Designing a minibinder against a dodecin domain-containing protein

The target is a dodecin domain-containing protein from Euzebyales.

Target sequence: MAVLNSIELQGVSETGWREAANEALSEAGRTLRHIRRMDVLGTSAAVGSDGAVTEYRAQVRLTFEVETAHEREGRAGATPQGRPPRAGR

Starting minibinder: SLRKAREVAQAQADFRTTFNKTVNDTIDSLIASGKYSDKEIWSIVMGVAGKPMGDLDDRVDKILKAQ

This is the structural model for those sequences.
Amino acid sequence: MAVLNSIELQGVSETGWREAANEALSEAGRTLRHIRRMDVLGTSAAVGSDGAVTEYRAQVRLTFEVETAHEREGRAGATPQGRPPRAGR
Amino acid sequence: SLRKAREVAQAQADFRTTFNKTVNDTIDSLIASGKYSDKEIWSIVMGVAGKPMGDLDDRVDKILKAQ
Repeated sequence: MAVLNSIELQGVSETGWREAANEALSEAGRTLRHIRRMDVLGTSAAVGSDGAVTEYRAQVRLTFEVETAHEREGRAGATPQGRPPRAGR
Repeated sequence: SLRKAREVAQAQADFRTTFNKTVNDTIDSLIASGKYSDKEIWSIVMGVAGKPMGDLDDRVDKILKAQ
């Protein structure tokens, strides 16, 4: 059974909203494992005094699977009978 | 102007809708295939998210850069 969790990040880029969203995805991928969903929730832009966009911003929700306590206990060998890695088992 | 503000808001909504569908369809397909590791899925999804979306990218860019 999978348990899902989510985080929200704001990605930023000088190039565009797609690039801003991709920055958030890239940063999350450094630590998260089982991506299940990505949602851009909103976009904004910063503009300079000449009216040009200086920064694109994207608010992103990333949804991913997390290991449950039952999965951790089973994998960690809470009962040693299931965990002899050596020959003869 | 109000017209420009409405055009920007519509372009932002269209970007969000299209981007979310494209990326999530990719994620769903990769997971359903069962062929890819988590790292490969992240890498492929990042590649898809980074690709231009055709006329939508151009429309948003023109609206914002014309300011």

All structures and outcomes described here are computed predictions, not laboratory measurements.

1. The first step combines F15N, N24Q and L64A, and the variant ranks far lower than the start, which remains the working design. In the binder's first helix, Phe15 lies against target Trp17, Arg18 and Thr43, whereas asparagine only grazes Trp17. Gln24 hydrogen-bonds to the target backbone at Arg36 instead of Met38, and in the second helix Ala64 loses leucine's contact with target Trp17. Stripping nonpolar cover from that tryptophan is a plausible cause, though no single mutation can be blamed.

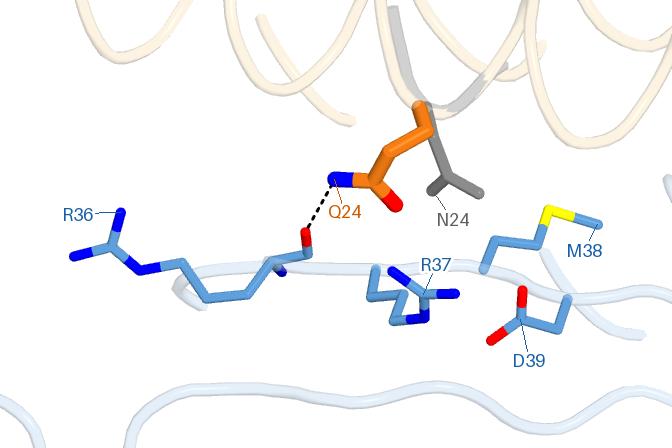
N24Q beside target Arg36, Arg37, Met38 and Asp39, with the old side chain in gray, the new one in orange and target residues in blue. The close-ups each come from a single predicted structure, whose polar contacts are dashed; only those that persist from model to model count as bonds in the text.

2. N24A ranks about level with the working design and is not kept. Alanine gives up asparagine's contact with target Arg37 and its hydrogen bond to the backbone of target Met38. The pose shifts, however, and new contacts may compensate, including a salt bridge between binder Asp38 and target Arg36.

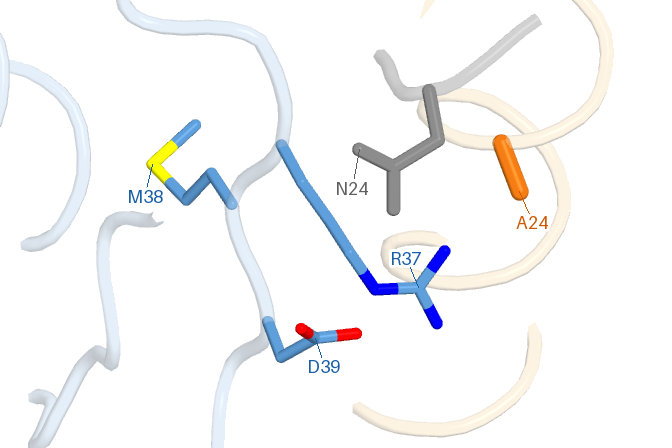
N24A with target Arg37, Met38 and Asp39.

3. R16P is predicted to impair binding, so the binder keeps Arg16. Both side chains rest on target Val40, and the contacts do not explain the drop. Proline cannot donate the backbone hydrogen bond that a helix relies on, so it may unsettle the first helix.

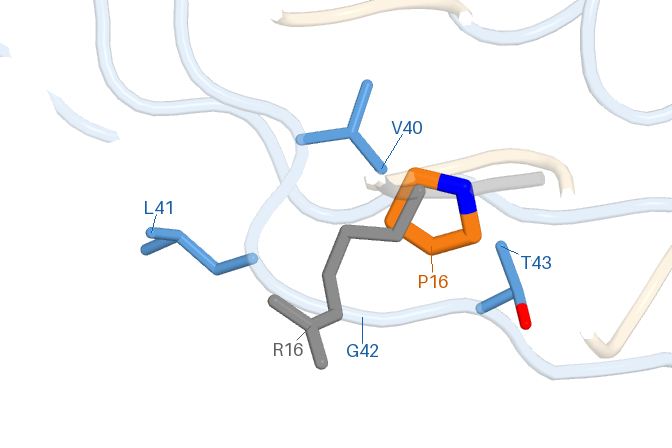
R16P near target Val40, Leu41, Gly42 and Thr43.

4. Together, F15Y, D38E and D61L give a poorer predicted binder and are dropped. Tyr15 only brushes target Trp17 and Arg18 and loses phenylalanine's contact with target Thr43. Glu38 preserves aspartate's contacts with target Arg33 and His34, while position 61 has no lasting contact either way. Tyrosine's added hydroxyl may fit badly here, but it is not tested alone.

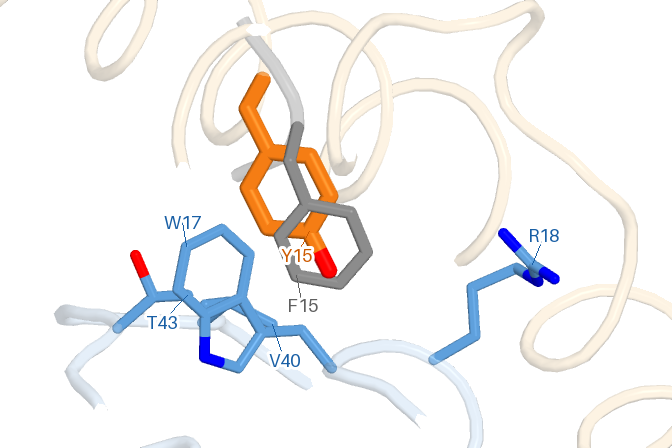
F15Y among target Trp17, Arg18, Val40 and Thr43.

5. With I31V, predicted binding is essentially unchanged, and Ile31 stays. Either branched side chain sits against target Arg36 from the first helix, so isoleucine's extra carbon seems to add little.

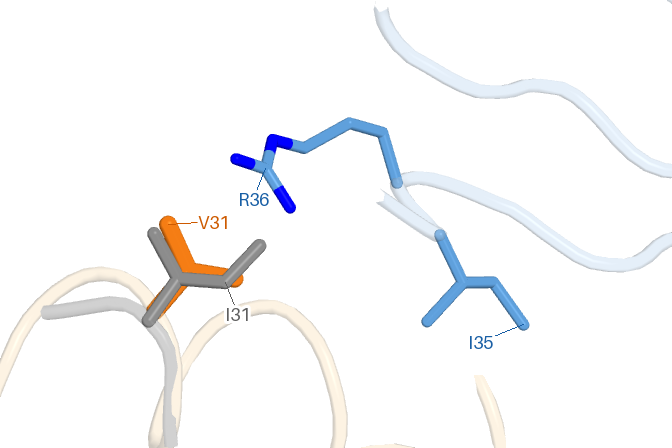
I31V next to target Ile35 and Arg36.

6. F19D ranks far lower and is discarded. Phe19 reaches from the first helix to target Arg18, Ala21, Met38 and Val40, a largely nonpolar patch spanning a helix and a strand. The aspartate variant cannot be placed on the target with confidence, so its contacts are unknown. Putting a small, charged group where an aromatic ring sat is probably costly on such a surface.

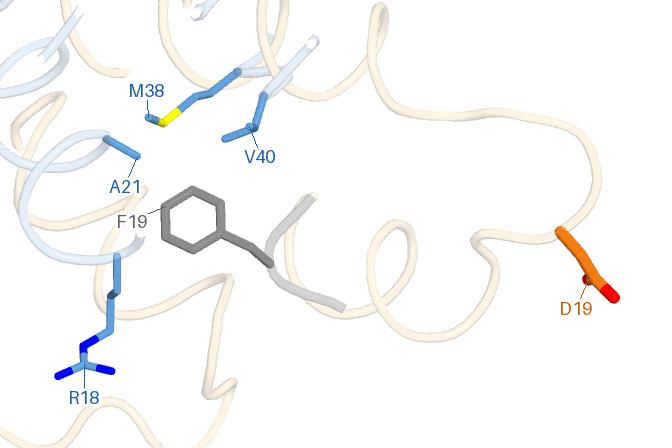
F19D, laid onto the earlier design's pose, with target Arg18, Ala21, Met38 and Val40.

7. G50R is predicted to improve binding and enters the working design. Gly50, in the second helix, hydrogen-bonds through its backbone to target Arg18. Arginine instead brings a positive charge close to that positive residue, which does not explain a gain. Changes elsewhere may matter more: binder Trp42 and Val45 now meet target Met38, and binder Met53 meets target Arg18, although binder Phe15 lets go of target Trp17 and Arg18.

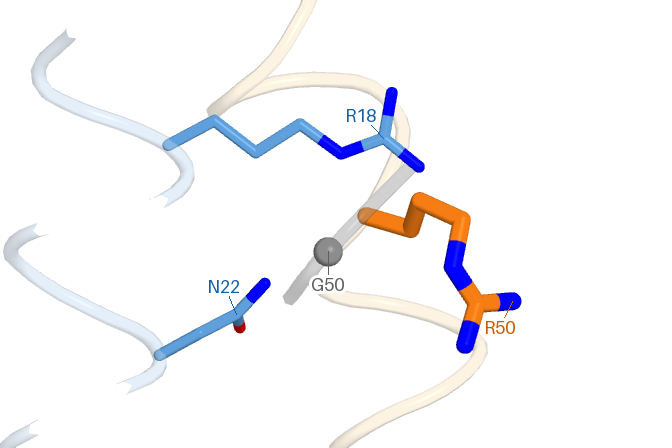
G50R alongside target Arg18 and Asn22.

8. M53F ranks higher than the new working design and is carried forward too. From the second helix, methionine touches only target Arg18, while phenylalanine also reaches target Trp17, Ala21 and Val40. Its broad, rigid ring probably fills the nonpolar space between the target's helix and strand better than a slender, flexible chain does.

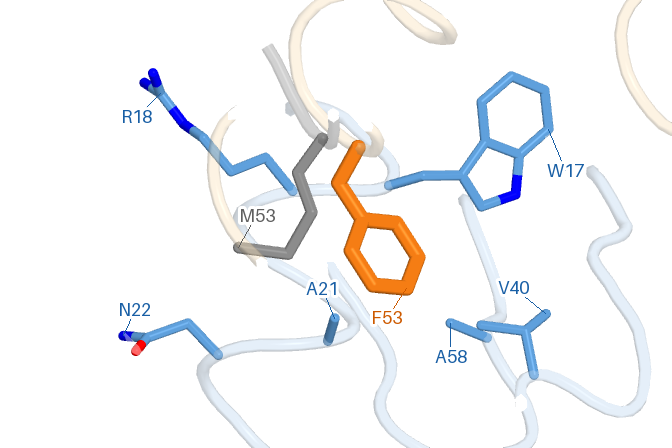
M53F among target Trp17, Arg18, Ala21, Asn22, Val40 and Ala58.

9. The combination of R3E, W42F and L64M is predicted to impair binding and is set aside. Trp42, in the second helix, spreads across target Leu25, Ala28, Gly29, Leu32, Ile35, Met38 and Leu62. Phenylalanine picks up target Ser26 but loses Ala28, Leu32, Ile35 and Leu62. Binder positions 3 and 64 have little or no contact before or after, which makes the smaller ring the likeliest cause, though an unproven one.

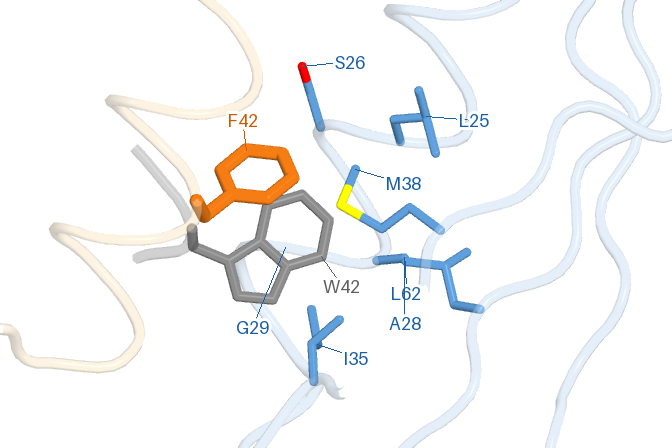
W42F with target Leu25, Ser26, Ala28, Gly29, Ile35, Met38 and Leu62.

10. Q12T, W42K and D57M make a far poorer predicted binder, and none is kept. Thr12 loses glutamine's hydrogen bonds to target Thr43. Lys42 bonds to the backbone of target Gly29, but covers less of the hydrophobic patch and brings a charge to it. Met57 still touches target Gly16 and Trp17, yet lacks aspartate's hydrogen bonds to the target backbone at Trp17 and Arg18. Any of these losses could contribute.

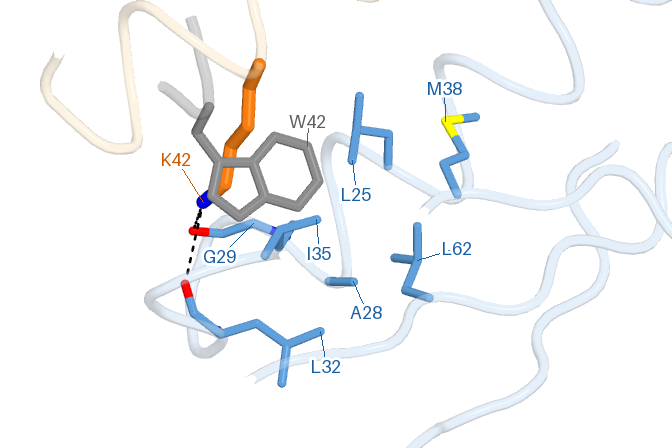
W42K facing target Leu25, Ala28, Gly29, Leu32, Ile35, Met38 and Leu62.

11. A step with I41W, W42I and D57V ranks lower, leaving the working design as it is. Trp41 leans on target Ile35, which the original isoleucine only skims, but Ile42 retains just target Leu25 from tryptophan's broad footprint. Val57 cannot form aspartate's hydrogen bonds. A tryptophan one position over apparently does not make up for these combined losses.

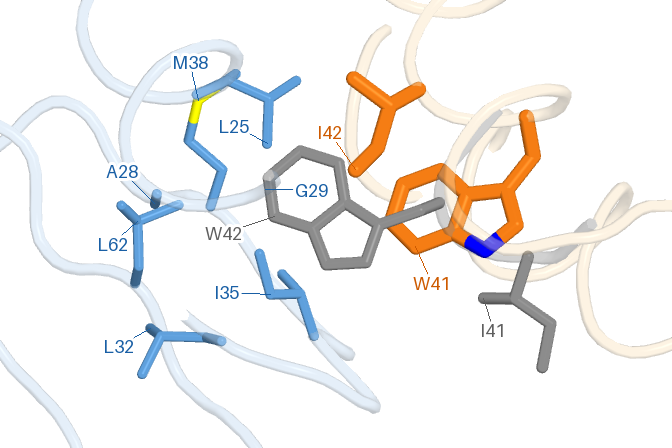
W42I and I41W with target Leu25, Ala28, Gly29, Leu32, Ile35, Met38 and Leu62.

12. I27M is predicted to impair binding sharply and is rejected. Ile27, in the first helix, nestles against target Ile35, Arg36 and Arg37, whereas methionine holds only Arg36. The second helix is affected too: binder Trp42 loses target Ala28 and Leu32, and binder Asp38 no longer rests against target His34. Isoleucine's compact, branched shape may help seat this whole end of the binder.

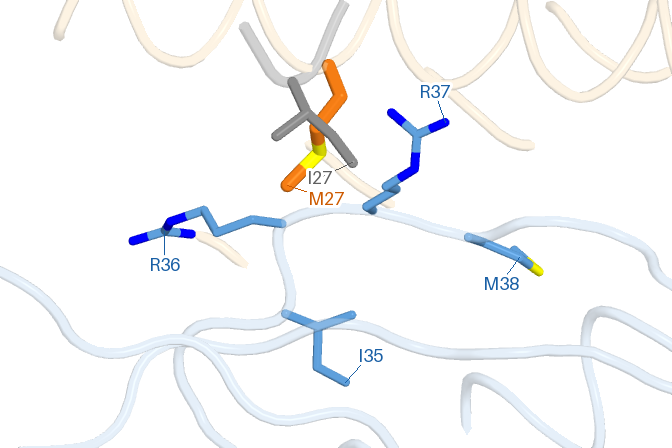
I27M beside target Ile35, Arg36, Arg37 and Met38.

13. M46Y leaves the ranking about where it is and is not adopted. Methionine and tyrosine both contact target Leu25 from the second helix. The larger ring finds no additional partner, which may be why it brings no advantage.

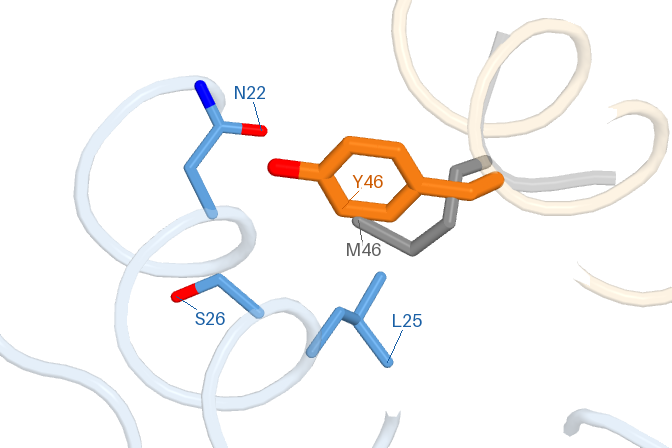
M46Y near target Asn22, Leu25 and Ser26.

14. D28E makes no appreciable difference to predicted binding, so this step is not carried forward. Asp28, in the first helix, has only a glancing contact with target Arg36, and glutamate has no persistent one. The swap keeps the negative charge at what appears to be a peripheral position.

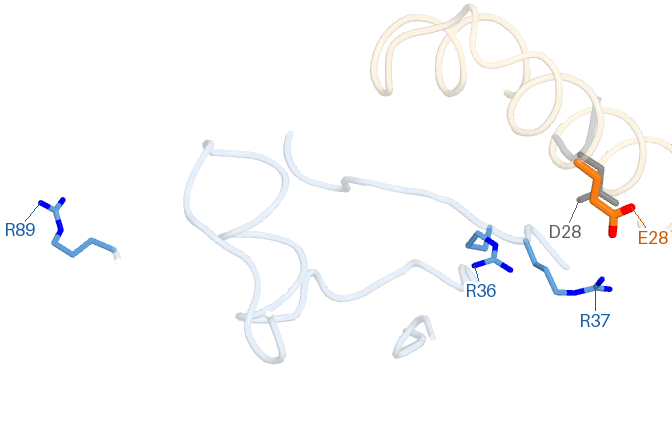
D28E with target Arg36, Arg37 and Arg89.

15. R16Q, D28E and P52L together yield a better predicted binder, and all three join the working design. Gln16 keeps arginine's contact with target Val40 and adds a hydrogen bond to its backbone, a natural role for an amide beside a strand. Glu28 and Leu52 make no lasting target contact, while binder Phe53 gains target Ala58. Since D28E alone is neutral, the new hydrogen bond or the removal of proline from the second helix may be responsible, but this step cannot separate them.

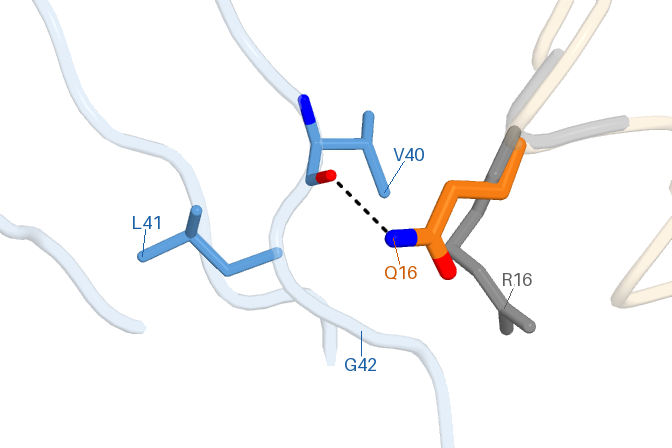
R16Q alongside target Val40, Leu41 and Gly42.

16. N24M ranks about the same as the updated working design, which keeps Asn24. Asparagine touches target Arg37 and hydrogen-bonds to target Asp39 and the Met38 backbone, while methionine merely grazes Arg37. As with alanine in step 2, losing these polar contacts costs surprisingly little, perhaps because water can satisfy the same groups.

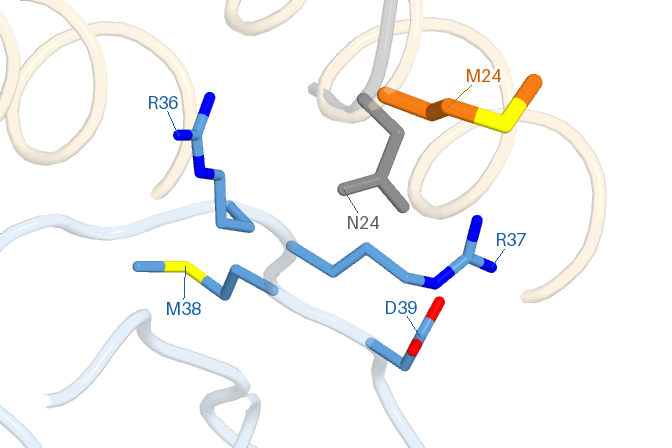
N24M next to target Arg36, Arg37, Met38 and Asp39.

17. The reversal R50G has little effect on predicted binding, and Arg50 stays. Arginine lies against target Arg18 despite their like charges, whereas glycine hardly reaches it, so lost packing and relieved repulsion may cancel. The benefit seen in step 7 seems to depend on context, possibly fading once Phe53 and the other later mutations are present.

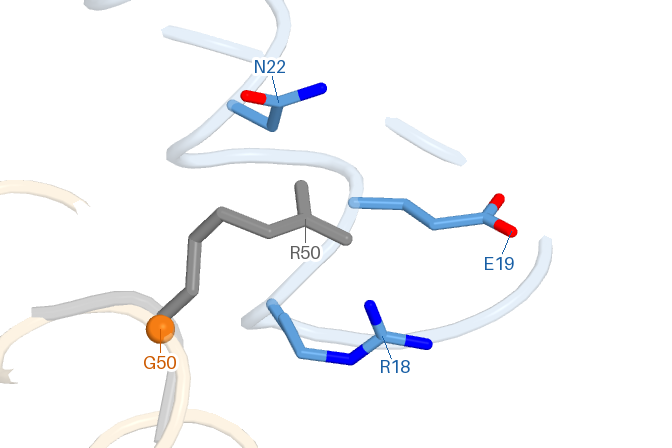
R50G near target Arg18, Glu19 and Asn22.

18. D38N gives a comparable predicted binder and is not taken up. From the second helix, asparagine keeps aspartate's packing and hydrogen bond with target His34 and also touches target Arg33. A negative charge therefore appears unnecessary beside this loop.

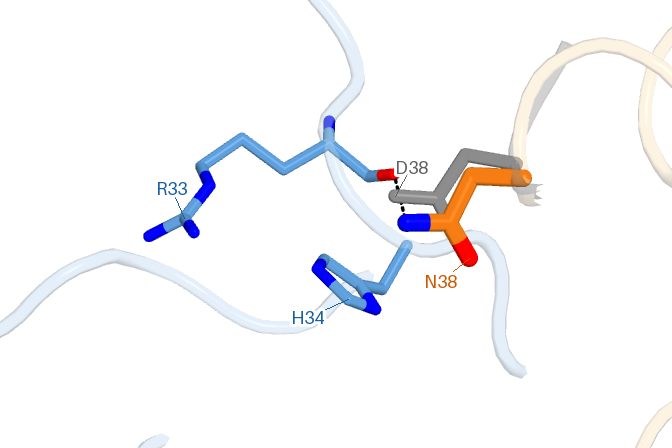
D38N beside target Arg33 and His34.

The best design overall is the one from step 15. It carries R16Q, D28E, G50R, P52L and M53F, ranks far higher than the start, and has a confidently predicted interface.

Final sequence: SLRKAREVAQAQADFQTTFNKTVNDTIESLIASGKYSDKEIWSIVMGVARKLFGDLDDRVDKILKAQ

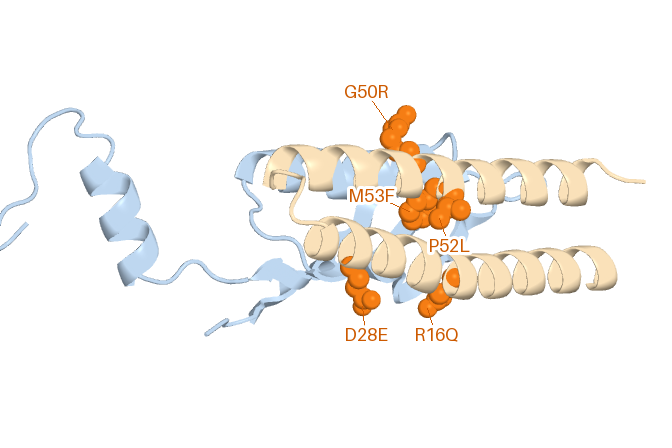
The whole final complex, with the target in pale blue, the binder in pale orange and the side chains that differ from the start as orange spheres.

For this target, the predictions favor well-fitted hydrophobic side chains at the heart of the interface. Binder Trp42 covers the patch around target Leu25, Ile35 and Met38, while binder Phe53 spans target Trp17, Ala21 and Val40. Binder Phe19 lies on target Met38 and Val40, and binder Ile27 meets target Ile35 through Arg37. Shape seems to matter as well as hydrophobicity, since methionine ranks lower at both 27 and 53. Single mutations support Phe19, Ile27 and Phe53, whereas the case for Trp42, and for binder Phe15, rests on combined changes.

Around that core, the favored design uses polar side chains to hydrogen-bond to the target's backbone. Binder Gln12, Gln16 and Asn20 line the target strand at Thr43 and Val40, and binder Asp57 meets the start of the target helix at Trp17 and Arg18, although no step isolates the value of these bonds. Binder positions 24, 28, 31, 38, 46 and, in the final design, 50 tolerate the single substitutions tried.

The predictions argue against an aspartate in place of binder Phe19, a proline at binder position 16 and a methionine in place of binder Ile27. More tentatively, they also disfavor making binder position 15 more polar, making position 57 nonpolar, or trading the tryptophan at position 42 for something smaller or charged.